Substitutions in a minibinder against a Kocuria GAF domain-containing protein

The target is a GAF domain-containing protein from Kocuria.

Target sequence: MRNAPTSPPDLQGPTTSTPRFETARRNFQLARFELTAAALQELTVRVRTRYPQARELLLLCDDVEDGLYLAGITDGSGKALPTSGPLLDDRSTTQMIGNLRGSYLALLPDVVHDPVEQSFRVHLVQRSTGTPN

Starting binder sequence: SGPRLKIVFISNDEVEIYDLDDNFIFKVYIKNDDTVVFELADGTAVELDRKEPHVLVVDYGDDSLIQQIFEDDDGNIVIKIADDGNLYEIVLTN

Computed backbone of the complex, before any changes:
Amino acid sequence: MRNAPTSPPDLQGPTTSTPRFETARRNFQLARFELTAAALQELTVRVRTRYPQARELLLLCDDVEDGLYLAGITDGSGKALPTSGPLLDDRSTTQMIGNLRGSYLALLPDVVHDPVEQSFRVHLVQRSTGTPN
Amino acid sequence: SGPRLKIVFISNDEVEIYDLDDNFIFKVYIKNDDTVVFELADGTAVELDRKEPHVLVVDYGDDSLIQQIFEDDDGNIVIKIADDGNLYEIVLTN
Repeated sequence: MRNAPTSPPDLQGPTTSTPRFETARRNFQLARFELTAAALQELTVRVRTRYPQARELLLLCDDVEDGLYLAGITDGSGKALPTSGPLLDDRSTTQMIGNLRGSYLALLPDVVHDPVEQSFRVHLVQRSTGTPN
Repeated sequence: SGPRLKIVFISNDEVEIYDLDDNFIFKVYIKNDDTVVFELADGTAVELDRKEPHVLVVDYGDDSLIQQIFEDDDGNIVIKIADDGNLYEIVLTN
């Protein structure tokens, strides 16, 4: 038996299932989740390359024709950092943000979604131990 | 497109998920300091290492949900669920 890279186990609740359809739907959902996670990871890398001190991202939904956009970057003291400039204005950065899906983004442990503001706050991997009171 | 899931806490460390017709879909409970159990309505169960995040897709009826189960920095088990754009967050404590 070959060892393949593994997804999490596929657990089926009560269904009237057609196994092929449900397997394909499961794989599609997992792929969308992985694409969102990978796109956020790469966005985070680009932000931290530009600003090693960055601690939080703010993503907002633009108007109805655009997806999410990077609306804010803050350091550990809450100071705003520019969201434009080298690396951040690259077309590939915009494409990565375009691959974020809000409901999958909200599943990530370090992401807090506010449905009233339609915002996603991303806590960067290196969590601050000195967060001010 | 309103909520389609009912969340029922059995205790601080065990939650059951139902559809709106009261059909049991699955439950999640803390077994011990190392293990969380995910159990389907038919009794099929998976033991999950609580120190790692786990993404699970659950089919029920004609629908499907996706969830992530993980331990937060306070040692609580968090279950985040997305179902047809509806988002749920559940916290279990020892």

Every structure and effect below comes from computer prediction of the complex, and none has been checked by experiment.

1. Lys80Arg is predicted to weaken binding severely relative to the starting design, which serves as the reference. From strand 8 of the binder, Lys80 hydrogen bonds to the target backbone at Ala106, Leu108 and Val111 and lies against Leu107. With arginine, the binder can no longer be placed reliably. The charge is the same, so the likely issue is shape: a compact ammonium group can sit among backbone carbonyls where a broad, flat guanidinium may not fit. Lys80 stays.

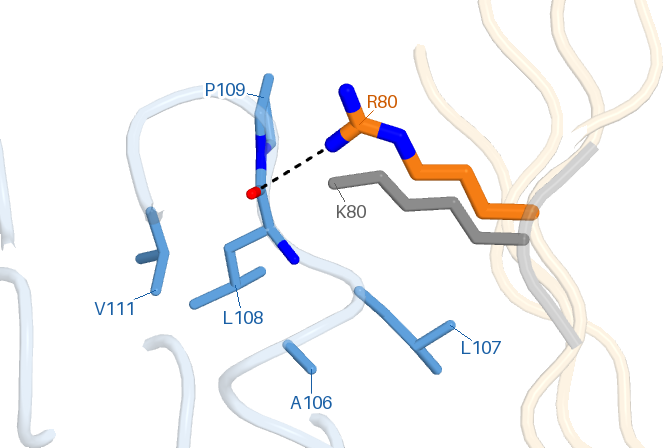
Lys80Arg, with the old side chain in gray, the new one in orange, and target residues Ala106, Leu107, Leu108, Pro109 and Val111 in blue. The close-ups each come from a single predicted structure, whose polar contacts are dashed; the text goes by what most predictions agree on, which may be fewer bonds.

2. Tyr60His sends computed binding sharply down. The strand 6 tyrosine only grazes the target's Pro14 and Thr15, yet the variant has no dependable binding arrangement. Such light contacts do not explain so large a loss, and the reference is unchanged.

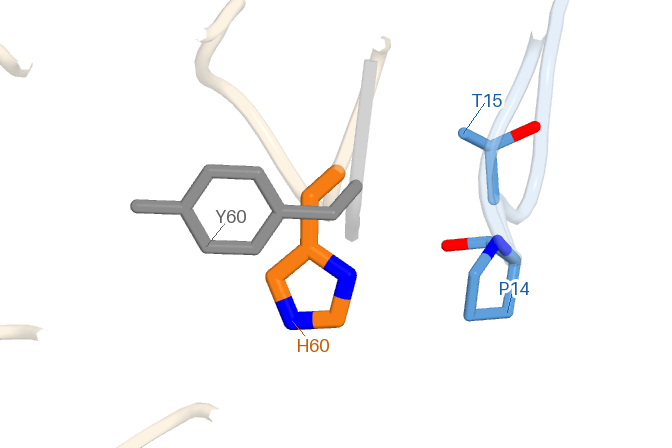
Tyr60His, with the variant laid onto the earlier design's pose beside target residues Pro14 and Thr15.

3. With Val55Ile, predicted binding is much weaker. Val55, also on strand 6, rests against Leu30 and Phe33 of a target helix, a natural match of nonpolar side chains. Isoleucine adds just one carbon, but the modelled complex becomes uncertain. This suggests a closely fitted spot with little tolerance for extra bulk, and valine is retained.

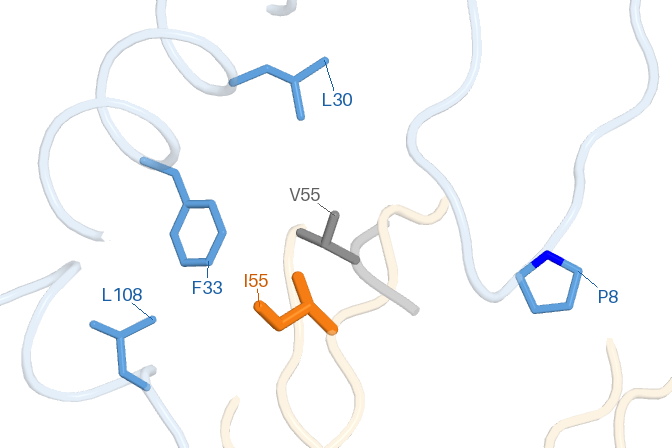
Val55Ile shown with the target's Pro8, Leu30, Phe33 and Leu108.

4. Gln67Met is predicted to strengthen binding. On strand 7, the glutamine has no lasting contact with the target, whereas methionine brushes the target's Leu107. Nearby, the binder's Ser64 gains a hydrogen bond to target Arg25. A nonpolar side chain suits a leucine neighbour, but the touch is so light that part of the benefit may come from how the strand settles. This variant becomes the reference.

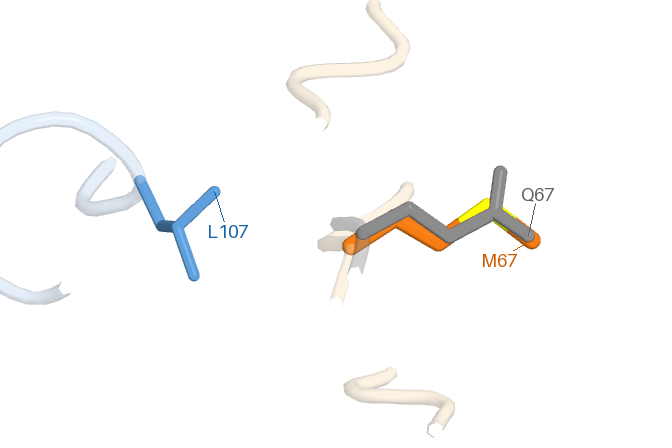
Gln67Met next to target residue Leu107.

5. Computed binding falls steeply with Ile66Tyr. Ile66 projects from strand 7 into a largely hydrophobic cluster formed by the target's Gln29, Phe33, Tyr104 and Leu107, linking two helical segments. Tyrosine leaves no trustworthy placement for the binder. Its long, rigid ring and polar hydroxyl probably cannot be housed in a space that suits a branched aliphatic group, and the substitution is dropped.

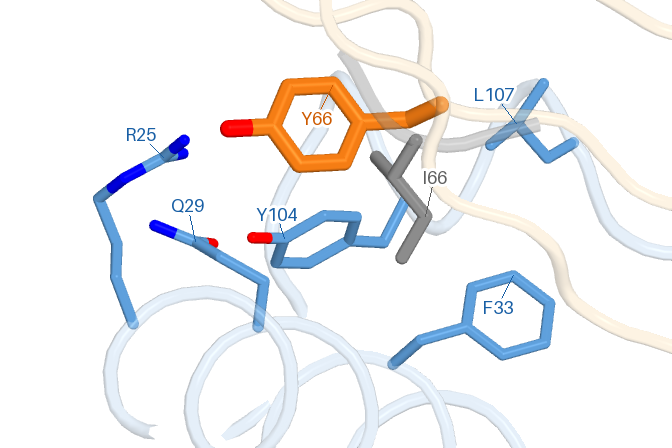
Ile66Tyr among target residues Arg25, Gln29, Phe33, Tyr104 and Leu107.

6. Asp59His is predicted to weaken binding greatly. In the reference, this strand 6 aspartate forms salt bridges with the target's Arg25 and Arg26, although it also sits against the like-charged Glu22. Histidine merely leans on Arg26, and the binder shifts position. Pairing with the arginines appears to be worth far more than relief from the neighbouring acid, so Asp59 remains.

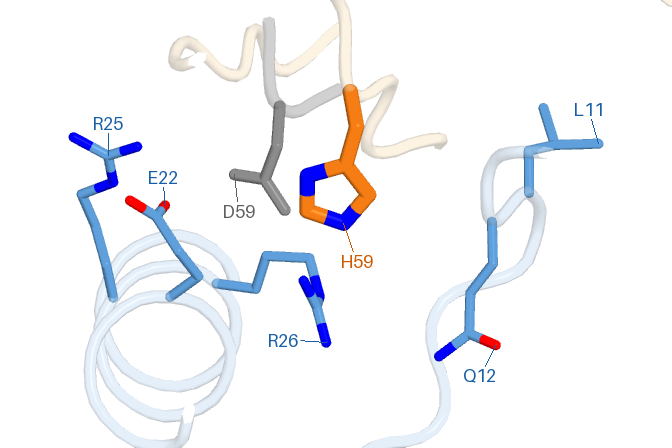
Asp59His with the target's Leu11, Gln12, Glu22, Arg25 and Arg26.

7. Leu87Tyr lowers computed binding. Leu87, on strand 9, contacts the target's Ser103, Ala106 and His113. Tyrosine keeps these partners and adds a hydrogen bond to the Ser103 backbone. Elsewhere, however, binder Ile66 loses touch with target Gln29, and binder Ala82 with target Ser103. The larger ring may gain its hydrogen bond at the expense of the surrounding fit. Leucine is kept.

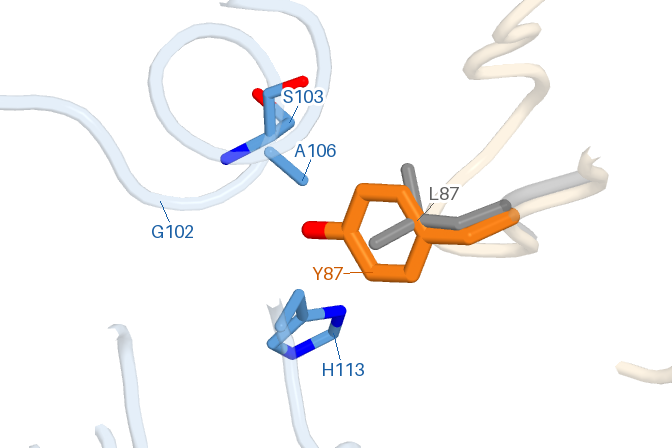
Leu87Tyr alongside target residues Gly102, Ser103, Ala106 and His113.

8. Phe70Tyr leaves predicted binding about where it was. Either ring at this strand 7 position lies against the target's Pro109, although the binder sits differently in the variant. Aromatic faces pair well with proline, and the added hydroxyl seems to offer nothing further. The reference keeps Phe70.

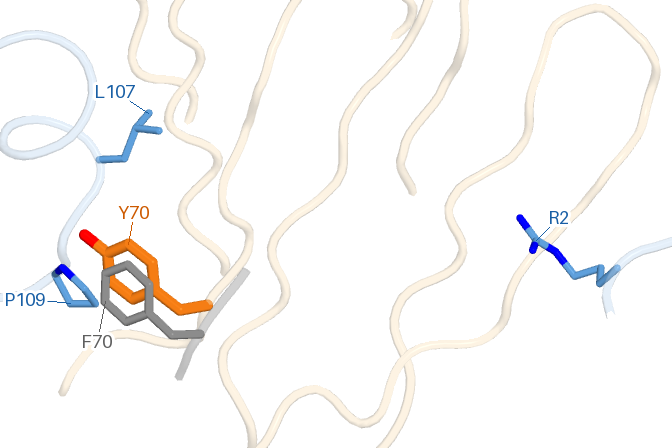
Phe70Tyr with Arg2, Leu107 and Pro109 of the target.

9. For Phe24Glu, computed binding is essentially unchanged. The binder's loop phenylalanine makes no consistent target contact, and glutamate only just reaches the target's Pro14. The salt bridge between binder Asp59 and target Arg26 also disappears, which hints that this particular pairing is dispensable while the one to Arg25 persists. The substitution is not carried forward.

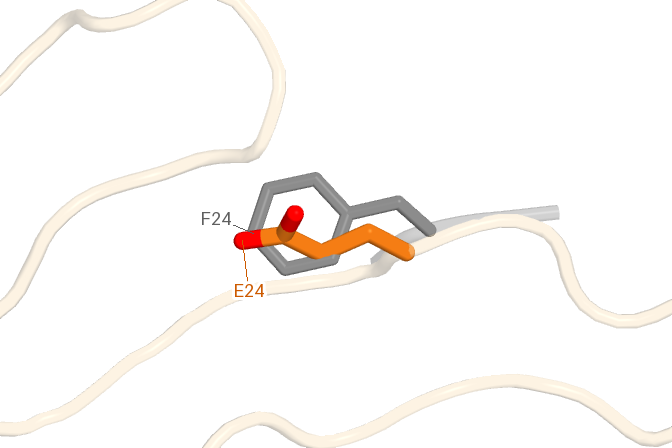
Phe24Glu, with no target residue near enough to be drawn.

10. Thr44Glu makes no appreciable difference to predicted binding. Neither threonine nor glutamate at this strand 5 position engages the target in a sustained way. The added negative charge presumably has no partner within reach, and the reference stands.

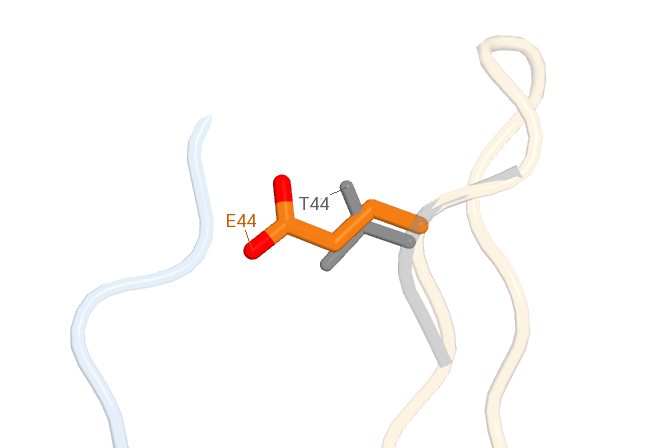
Thr44Glu, with no target residue within drawing range.

11. Ala82Val is predicted to weaken binding. The alanine methyl on strand 8 meets the target's Ser103 and Leu107. Valine touches the same residues, but the binder moves on the target. A plausible reading is that strand and helix approach closely here, so a branched side chain displaces its neighbours instead of filling a gap. Ala82 stays.

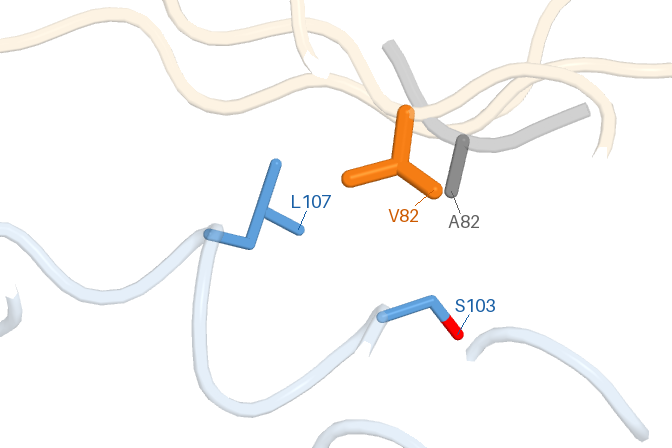
Ala82Val facing target residues Ser103 and Leu107.

12. Computed binding holds roughly level with Pro53Asn. The proline sits in a binder loop without a stable target partner, and asparagine makes only glancing contact with the target's Pro109. That appears too marginal to matter, and the reference retains proline.

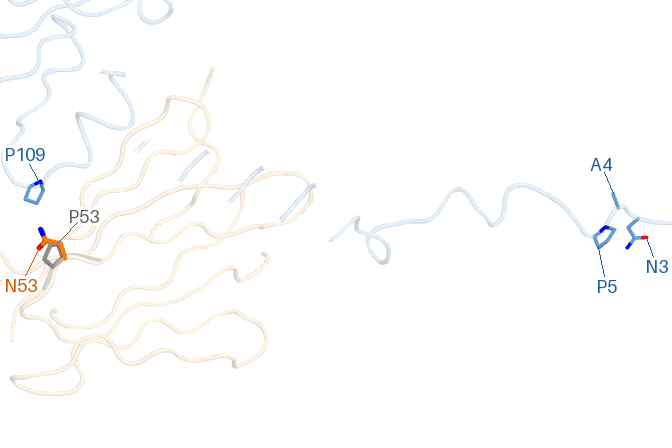
Pro53Asn near the target's Asn3, Ala4, Pro5 and Pro109.

13. Gly85Tyr brings a large drop in predicted binding. This loop glycine skims the target's Ser103, and with tyrosine no convincing complex emerges. There may be no room for a ring, or the loop may need backbone angles that glycine adopts most easily; the contacts cannot distinguish these explanations. The variant is set aside.

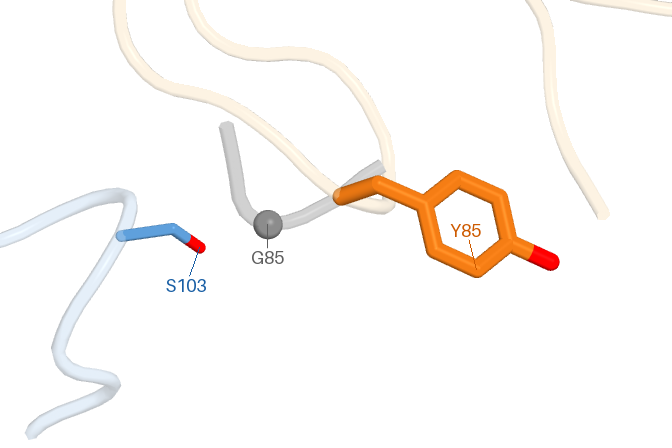
Gly85Tyr beside target residue Ser103.

14. Val55Met is predicted to weaken binding substantially. In the current reference, Val55 contacts the target's Phe33. Methionine also reaches Pro5, Pro8 and Leu30, and binder Gln68 picks up target Leu107, while binder Ile66 loses target Gln29. Touching more residues evidently does not ensure a better fit. Together with Val55Ile, this suggests that the position prefers a small side chain, and valine again remains.

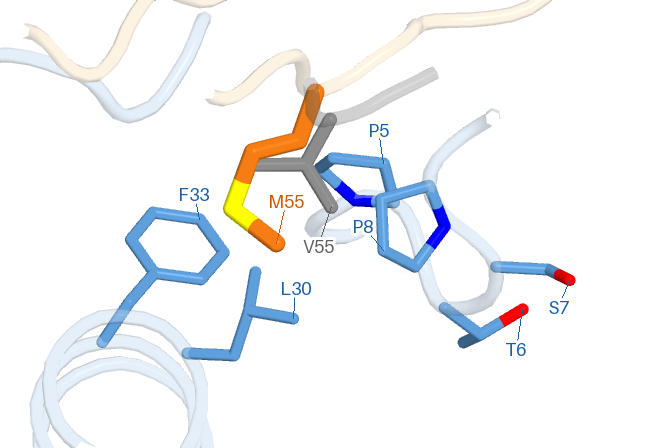
Val55Met with target residues Pro5, Thr6, Ser7, Pro8, Leu30 and Phe33.

15. Computed binding goes down with Val57Leu. Val57, on strand 6, lies against Arg26 and Leu30 of the target helix. Leucine keeps both, adds Gln29, and brings a backbone hydrogen bond to Arg26. In exchange, binder Asp62 loses its backbone hydrogen bond to target Arg25, and binder Ile66 parts from Gln29. The longer side chain may be intruding on its neighbours' contacts, and it is not adopted.

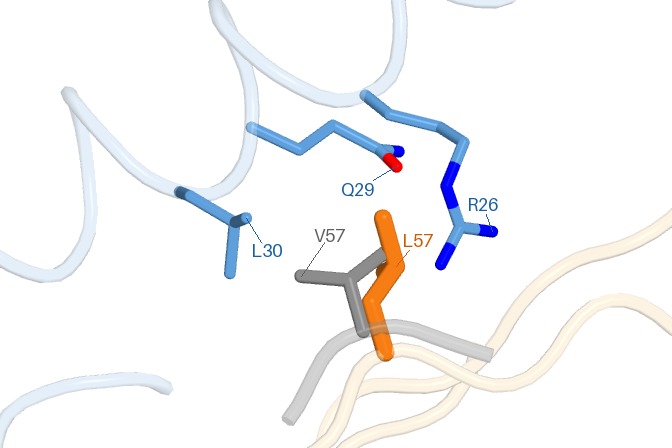
Val57Leu against the target's Arg26, Gln29 and Leu30.

16. Asp59Tyr cuts predicted binding drastically. It removes the carboxylate that pairs with the target's Arg25 and Arg26, and the binder's position becomes unreliable. As with histidine, a larger ring without negative charge fails to replace aspartate. Charge is the likely reason, though added bulk could contribute in both variants. The reference keeps Asp59.

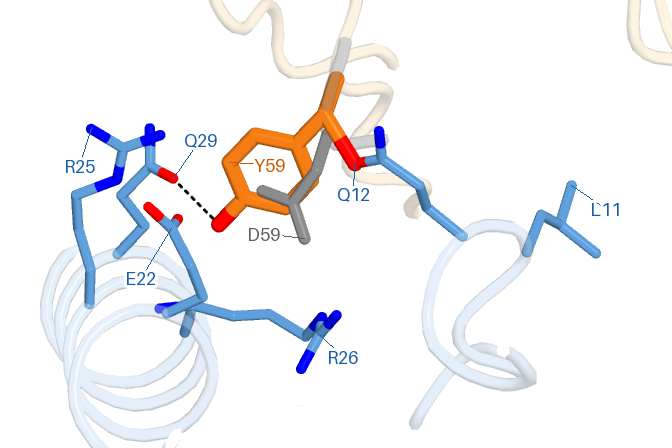
Asp59Tyr with target residues Leu11, Gln12, Glu22, Arg25, Arg26 and Gln29.

17. Gln68Met raises computed binding. The strand 7 glutamine rests on the target's Pro109, whereas methionine settles against Phe33 and Leu107, both of which also contact the binder's Ile66. Replacing a polar amide with a flexible, nonpolar chain probably extends this hydrophobic cluster without crowding it. The variant becomes the reference.

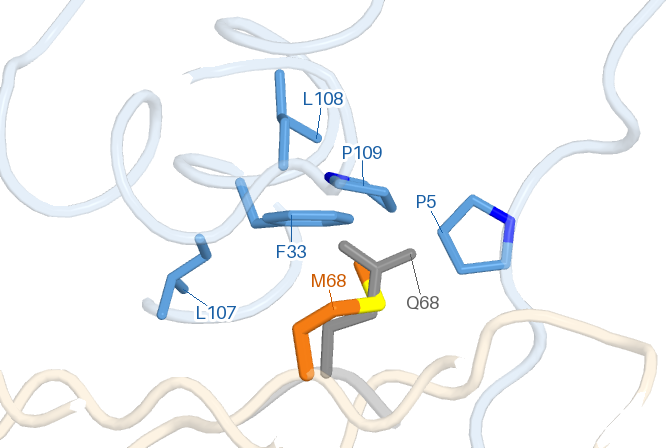
Gln68Met among the target's Pro5, Phe33, Leu107, Leu108 and Pro109.

The best design overall carries Gln67Met and Gln68Met. Its interface is modelled with confidence, and it is predicted to bind far more strongly than the starting design.

Final binder sequence: SGPRLKIVFISNDEVEIYDLDDNFIFKVYIKNDDTVVFELADGTAVELDRKEPHVLVVDYGDDSLIMMIFEDDDGNIVIKIADDGNLYEIVLTN

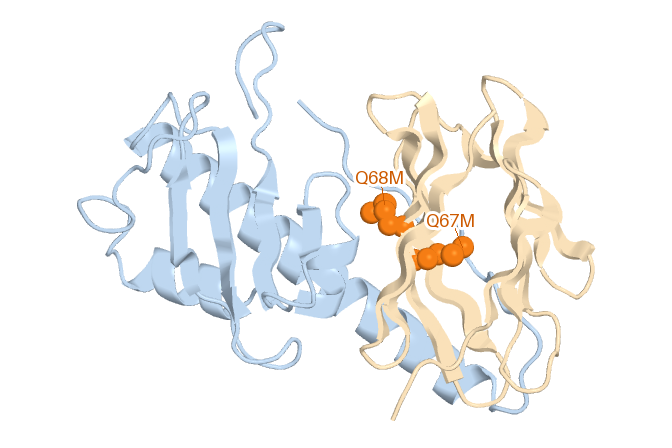
The whole final complex, with the target in pale blue, the binder in pale orange, and the side chains that differ from the start as orange spheres.

Against this target, the predictions favor a binder whose strands cover the hydrophobic surface around target Leu30, Phe33, Tyr104 and Leu107 with closely sized aliphatic side chains. That means valine at binder positions 55 and 57, isoleucine at 66 and alanine at 82, with leucine at 87 beside target Ala106 and His113. Methionine is preferred over glutamine at 67 and 68. At the edges, either phenylalanine or tyrosine at binder position 70 serves against target Pro109, and the binder's Phe38, Leu40 and Leu56 contact target Leu11, although no variant tests them.

The favored polar anchors are the binder's Lys80, which hydrogen bonds to the target backbone at Ala106, Leu108 and Val111, and Asp59, which faces target Arg25 and Arg26. The modelled complex adds hydrogen bonds from the backbone of binder Asp62 and Asp63 to target Arg25, and from binder Ser64 to target Arg25 and Gln29.

The predictions disfavor arginine at binder position 80, rings in place of the acid at 59, histidine at 60, and the larger side chains tried at 55, 57, 66, 82, 85 and 87, even where they make new contacts. Substitutions at peripheral positions 24, 44 and 53 change little. Computed binding benefits from leaving the closely fitted residues alone and making the glutamine positions beside the hydrophobic patch nonpolar.